Mutational analysis of a minibinder against a DUF6869 protein

The target was the DUF6869 domain-containing protein from Xanthomonadales.

Target sequence: MPLEPELIAAWADAYIRESAKDRDRTKTSDDWWAVADLMLPKTLDNAENAWQVIHAVLARKPSDRVISVLAAGPLEDLIAAFGPEFIDRIEQAAKQDPAFRHLLGGVWKRSTDAVWARIERARGAVW

Starting binder sequence: MKAEEVDELFVEIALFFMEEVGLSEENALLLARSFTKAFVKQVNSGVPKEEVLEQAYRGMKRLKESYERNQ

All structures and binding outcomes described here were computed, not measured.

After L30V, in helix 2, the binder showed a large predicted gain in affinity over the starting design. Leucine had packed against target L3, and valine reached target W11 as well. Nearby, binder S34 also met W11, and binder R33 formed a salt bridge with target D37. The shorter side chain may have let the helix sit closer to this hydrophobic patch. The variant became the running best.

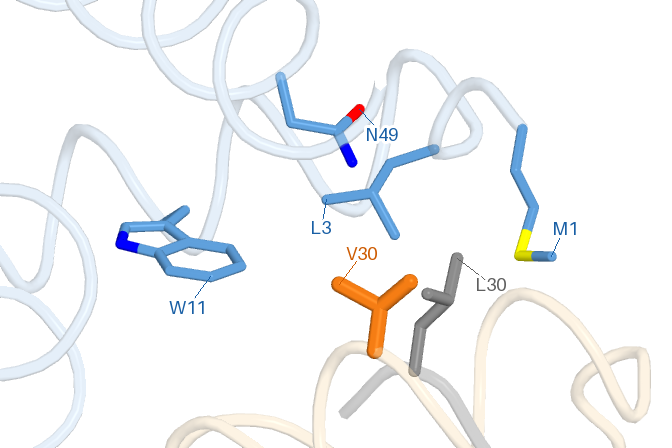
L30V near target L3 and W11, with the old side chain gray, the new one orange and target residues blue. Throughout, dashed lines are the polar contacts of just the one model drawn; a bond that most other predictions lack is treated as absent in the text.

In the next step, A38I/Y67F looked like a major downgrade in predicted binding. Binder A38, in helix 2, had rested against target W32 and W33, while Y67, in helix 3, had touched target E6 and L7 and hydrogen-bonded to E4. The variant could not be placed reliably. Isoleucine may have crowded the tryptophans, but the mutations were not tested separately.

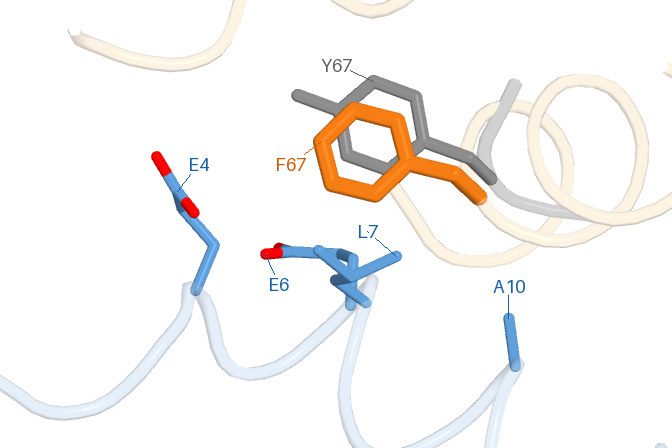
Y67F near target E4, E6 and L7.

For N27E/S45T, both in helix 2, predicted affinity was much lower than for the running best. Binder N27 had hydrogen-bonded to the backbone of target P2 and E4. Glutamate kept only the E4 bond and placed a negative charge beside that acidic residue, a plausible source of repulsion. Neither serine nor threonine at position 45 made steady target contact.

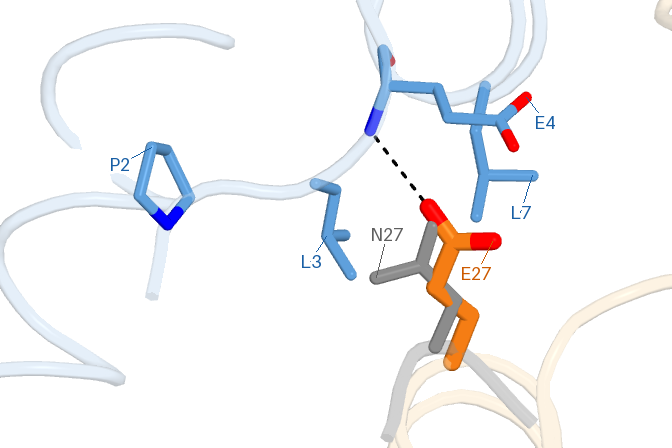
N27E near target P2, L3 and E4.

The computed verdict on L63Q, in helix 3, was far worse binding. Leucine had packed against target W33, and with glutamine no dependable binding arrangement emerged. A polar amide was probably a poor partner for the largely nonpolar indole ring.

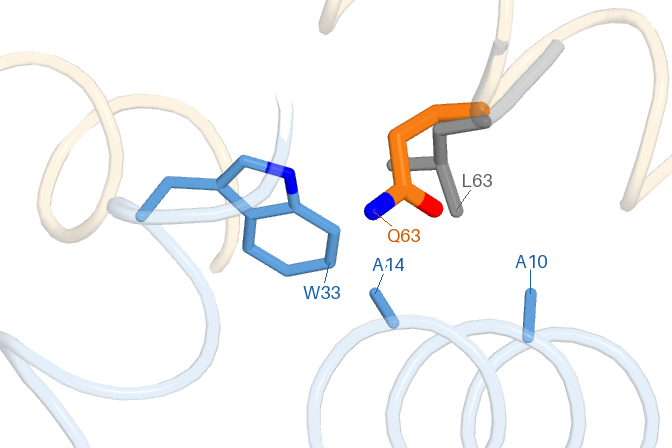
L63Q near target A10 and W33, overlaid on the earlier design's pose.

The K37L/Y67I variant was predicted to outperform the running best. Binder K37, in helix 2, gave up its salt bridge with target D37, which leucine only grazed. Isoleucine at position 67 lost the hydrogen bond to target E4 but still packed against E6 and L7, and binder L31 gained contact with target W33. Nonpolar packing may have outweighed the lost polar interactions, although neither mutation could be credited alone. Both were carried forward.

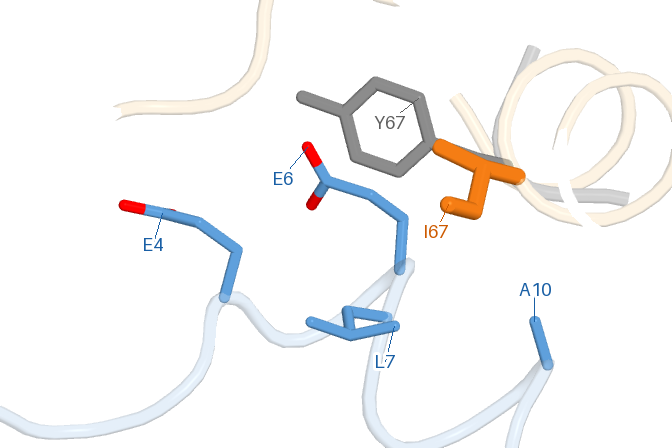
Y67I near target E4, E6 and L7.

With L63F, the modelled complex was much less stable. Phenylalanine extended leucine's contact with target W33 to L7, A10 and W11. However, binder N27 lost its hydrogen bonds to the target backbone, and binder V30 lost contact with target W11. The larger ring appeared to gain its contacts at the expense of helix 2.

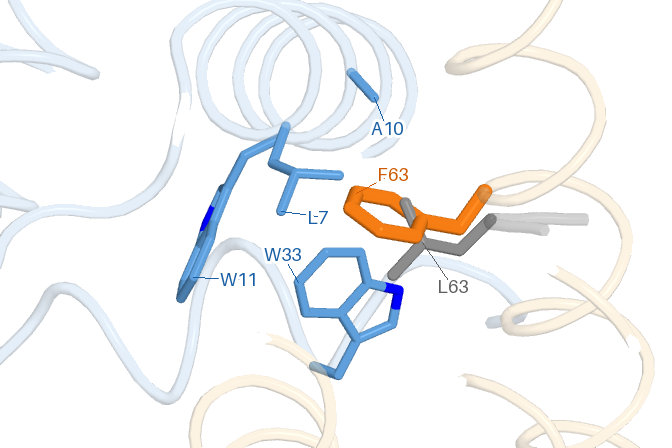
L63F near target L7, A10, W11 and W33.

After L31Y/R62M, the binder showed a large predicted loss in affinity. Binder L31, in helix 2, had sat among target L7, W11 and W33, and R62, in helix 3, had formed salt bridges with target D30 and D31. No convincing complex was obtained. Crowding by tyrosine, loss of the arginine's charge, or both could have been responsible.

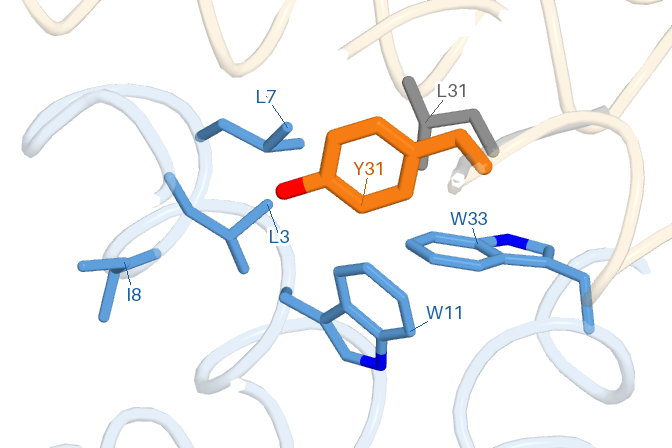
L31Y near target L7, W11 and W33, overlaid on the earlier design's pose.

L31M/R33T, in helix 2, looked like a severe setback in the predictions. Methionine kept leucine's partners, but binder V30 and S34 lost contact with target W11. Threonine made no steady contact in place of arginine's salt bridge to target D37 and hydrogen bond to N46. The cost could not be assigned to either mutation.

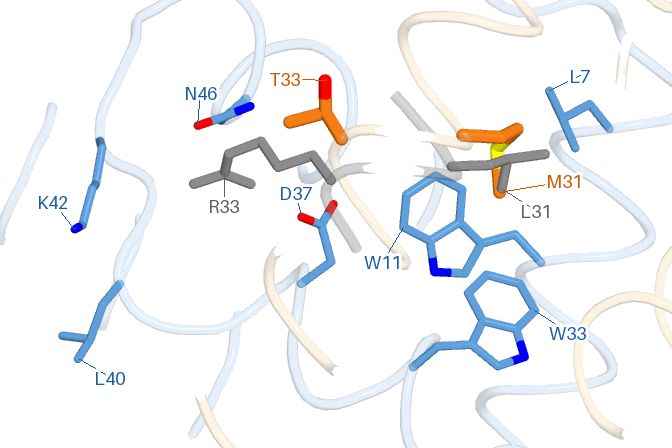
L31M/R33T near target L7, W11, W33, D37 and N46.

For Q42W/V47S, predicted affinity was similar to that of the running best. Tryptophan, in helix 2, exchanged glutamine's hydrogen bond to the backbone of target K27 for packing against that residue, while still touching T28 and W32. Serine, in the following loop, lost valine's contact with target T28. These changes may have been minor or may have cancelled, and neither was retained.

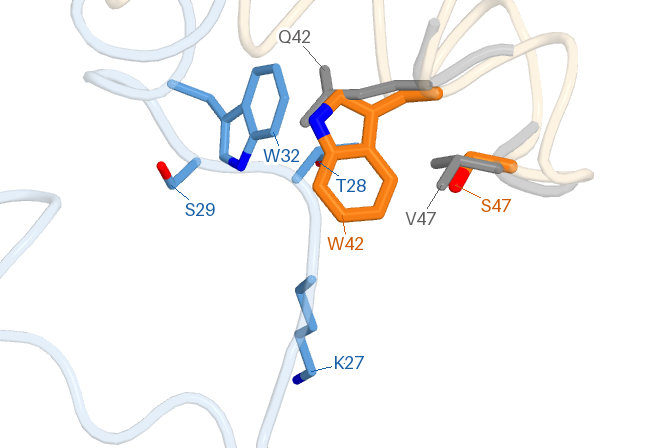
Q42W/V47S near target K27, T28 and W32.

The computed verdict on N27I was much weaker binding. Isoleucine packed against target M1 and L3, but lost asparagine's contact with L7 and its hydrogen bonds to the backbone of P2 and E4. Together with the glutamate variant, this suggested that a neutral amide suited the exposed backbone at the target's N terminus.

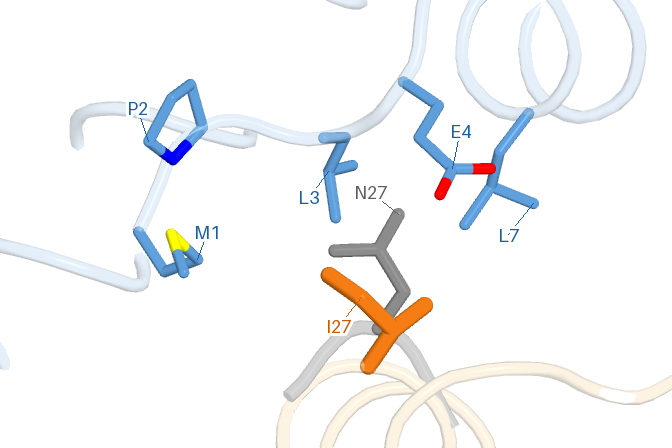
N27I near target P2, L3, E4 and L7.

The G59K/L63A variant, altered in helix 3, was predicted to underperform the running best by a wide margin. Binder G59 had lain just within reach of target D30 and W33, and L63 had packed on W33. The variant found no well-defined position. Lysine may not have fitted the glycine's space, and alanine was probably too short to replace leucine.

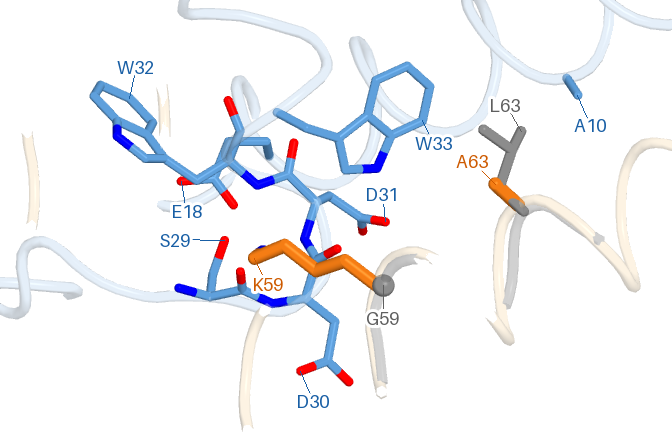
G59K/L63A near target D30 and W33, overlaid on the earlier design's pose.

With F35R, in helix 2, the complex was expected to be far less stable. Phenylalanine had packed against target W33, whereas arginine yielded no reliable placement. Although target D37 was nearby, a flexible, charged side chain apparently could not substitute for the nonpolar ring.

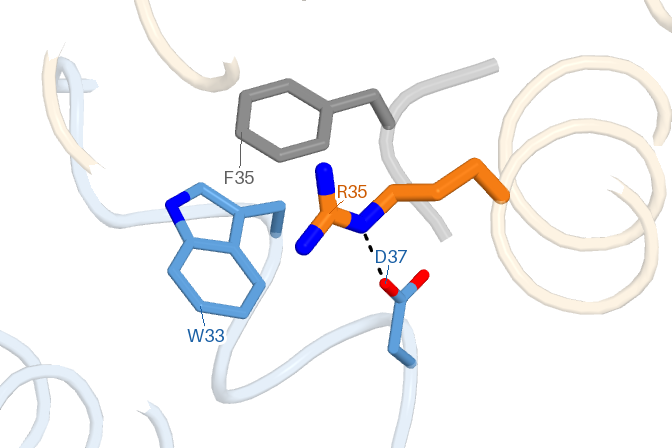
F35R near target W33 and D37.

After F35A/R58N, predicted affinity fell sharply relative to the running best. Alanine removed the ring that had met target W33, and asparagine, in helix 3, removed the charge that had paired with target D30. The binding arrangement again became uncertain. This was consistent with a need for F35, although the second mutation may have contributed.

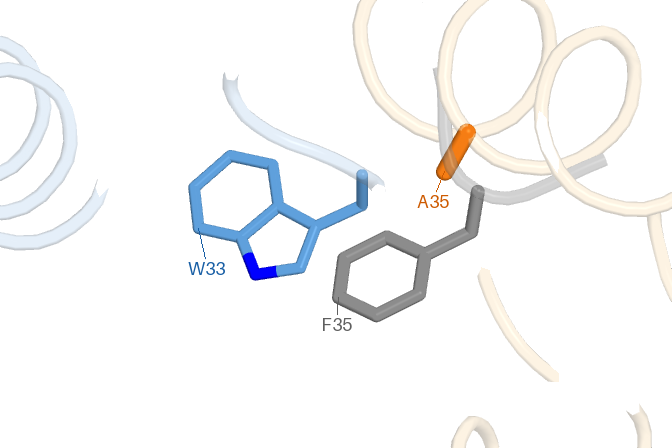
F35A near target W33, overlaid on the earlier design's pose.

Q42N/N70Q looked roughly neutral for predicted binding. The shorter amide at position 42 lost the hydrogen bond to target K27 and only brushed W32. The longer amide at position 70, in helix 3, added target A9 to an existing contact with E6. Both positions appeared tolerant, and the running best was unchanged.

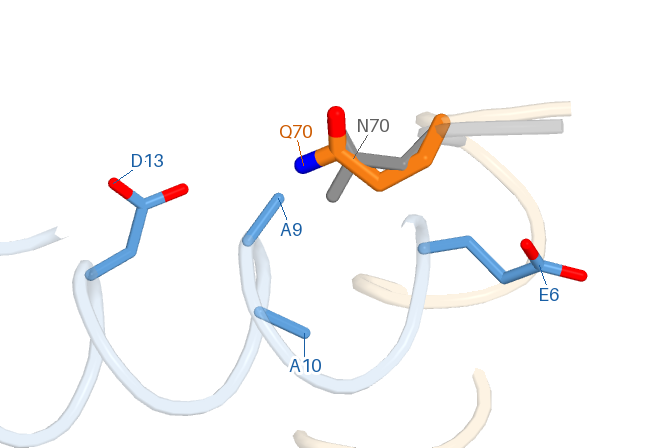
N70Q near target E6 and A9.

For S34A/K41M, both in helix 2, predicted affinity was higher than for the running best. Alanine kept serine's packing against target W11 and D37 without its hydrogen bond to the backbone of W33. Methionine touched target W32 and A36 only lightly, where lysine had packed on W32. The contacts did not clearly explain the gain, though alanine generally favors helices and is easier to bury than serine. Both mutations were carried forward.

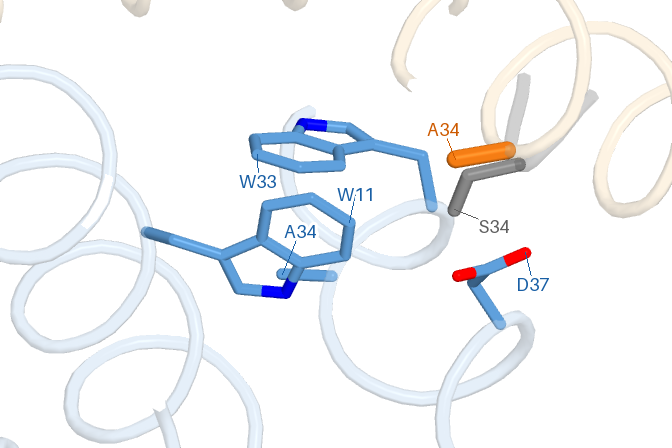
S34A near target W11, W33 and D37.

The computed verdict on R33F/R58L was little difference in binding. Phenylalanine replaced the salt bridge to target D37 with packing, while leucine lost the salt bridge to target D30 and made only marginal contact. Binder Q42 gained a hydrogen bond to target T28. Neither salt bridge seemed essential in this combination, but the variant was not adopted.

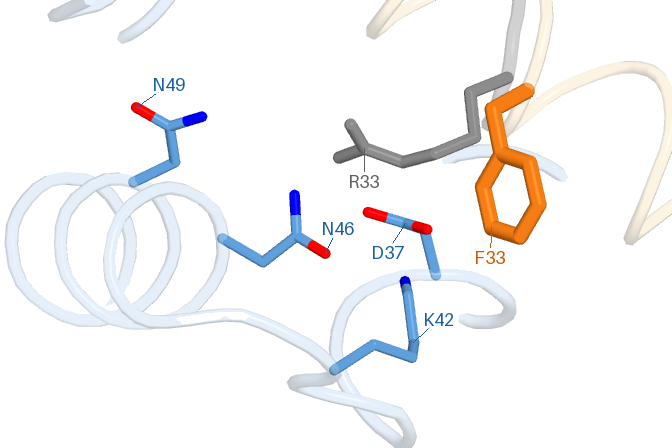
R33F near target D37 and N46.

The F35W/M41N variant was predicted to perform far below the running best. Tryptophan still packed against target W33 and added a hydrogen bond to D37, while asparagine lost methionine's light contacts with target W32 and A36. The contacts did not account for so large a decline. The bigger ring may have fitted poorly, but its effect was not isolated.

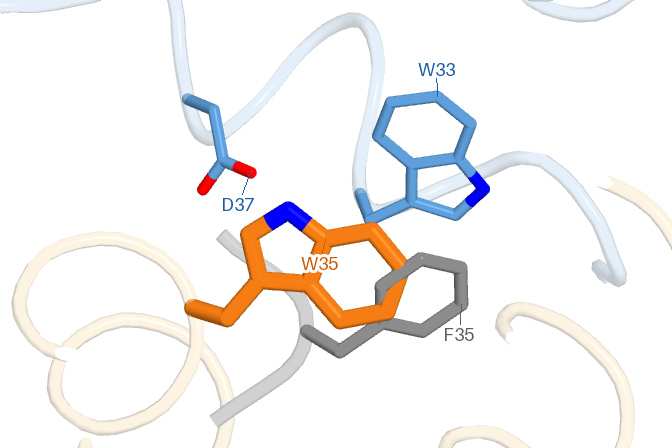
F35W near target W33 and D37.

The best design overall carried L30V/S34A/K37L/K41M/Y67I. It had a confidently modelled interface and was predicted to bind far better than the starting design.

Final binder sequence: MKAEEVDELFVEIALFFMEEVGLSEENALVLARAFTLAFVMQVNSGVPKEEVLEQAYRGMKRLKESIERNQ

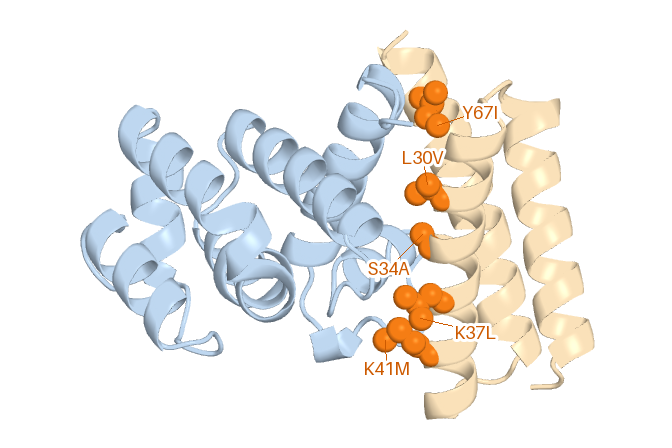
The final complex, with the target pale blue, the binder pale orange and the side chains that differ from the start as orange spheres.

The predictions favored closely fitted nonpolar side chains from helices 2 and 3 against target L3, L7, W11, W32 and W33. Binder V30, L31, F35 and L63 appeared to carry this interface, with small residues at 34, 38 and 59 and isoleucine at 67, although the evidence for 31, 34, 38, 59 and 67 came only from paired mutations. Asparagine was favored at binder position 27, facing the target's N-terminal backbone. Binder R33, R58 and R62 complemented target D37, D30 and D31, but the arginines at 33 and 58 could be replaced together by nonpolar residues, and positions 42, 47 and 70 tolerated the changes tried. The predictions argued against charged or polar groups at binder positions 35 and 63, an acidic or nonpolar residue at 27, and larger rings in the central patch, even when they added contacts.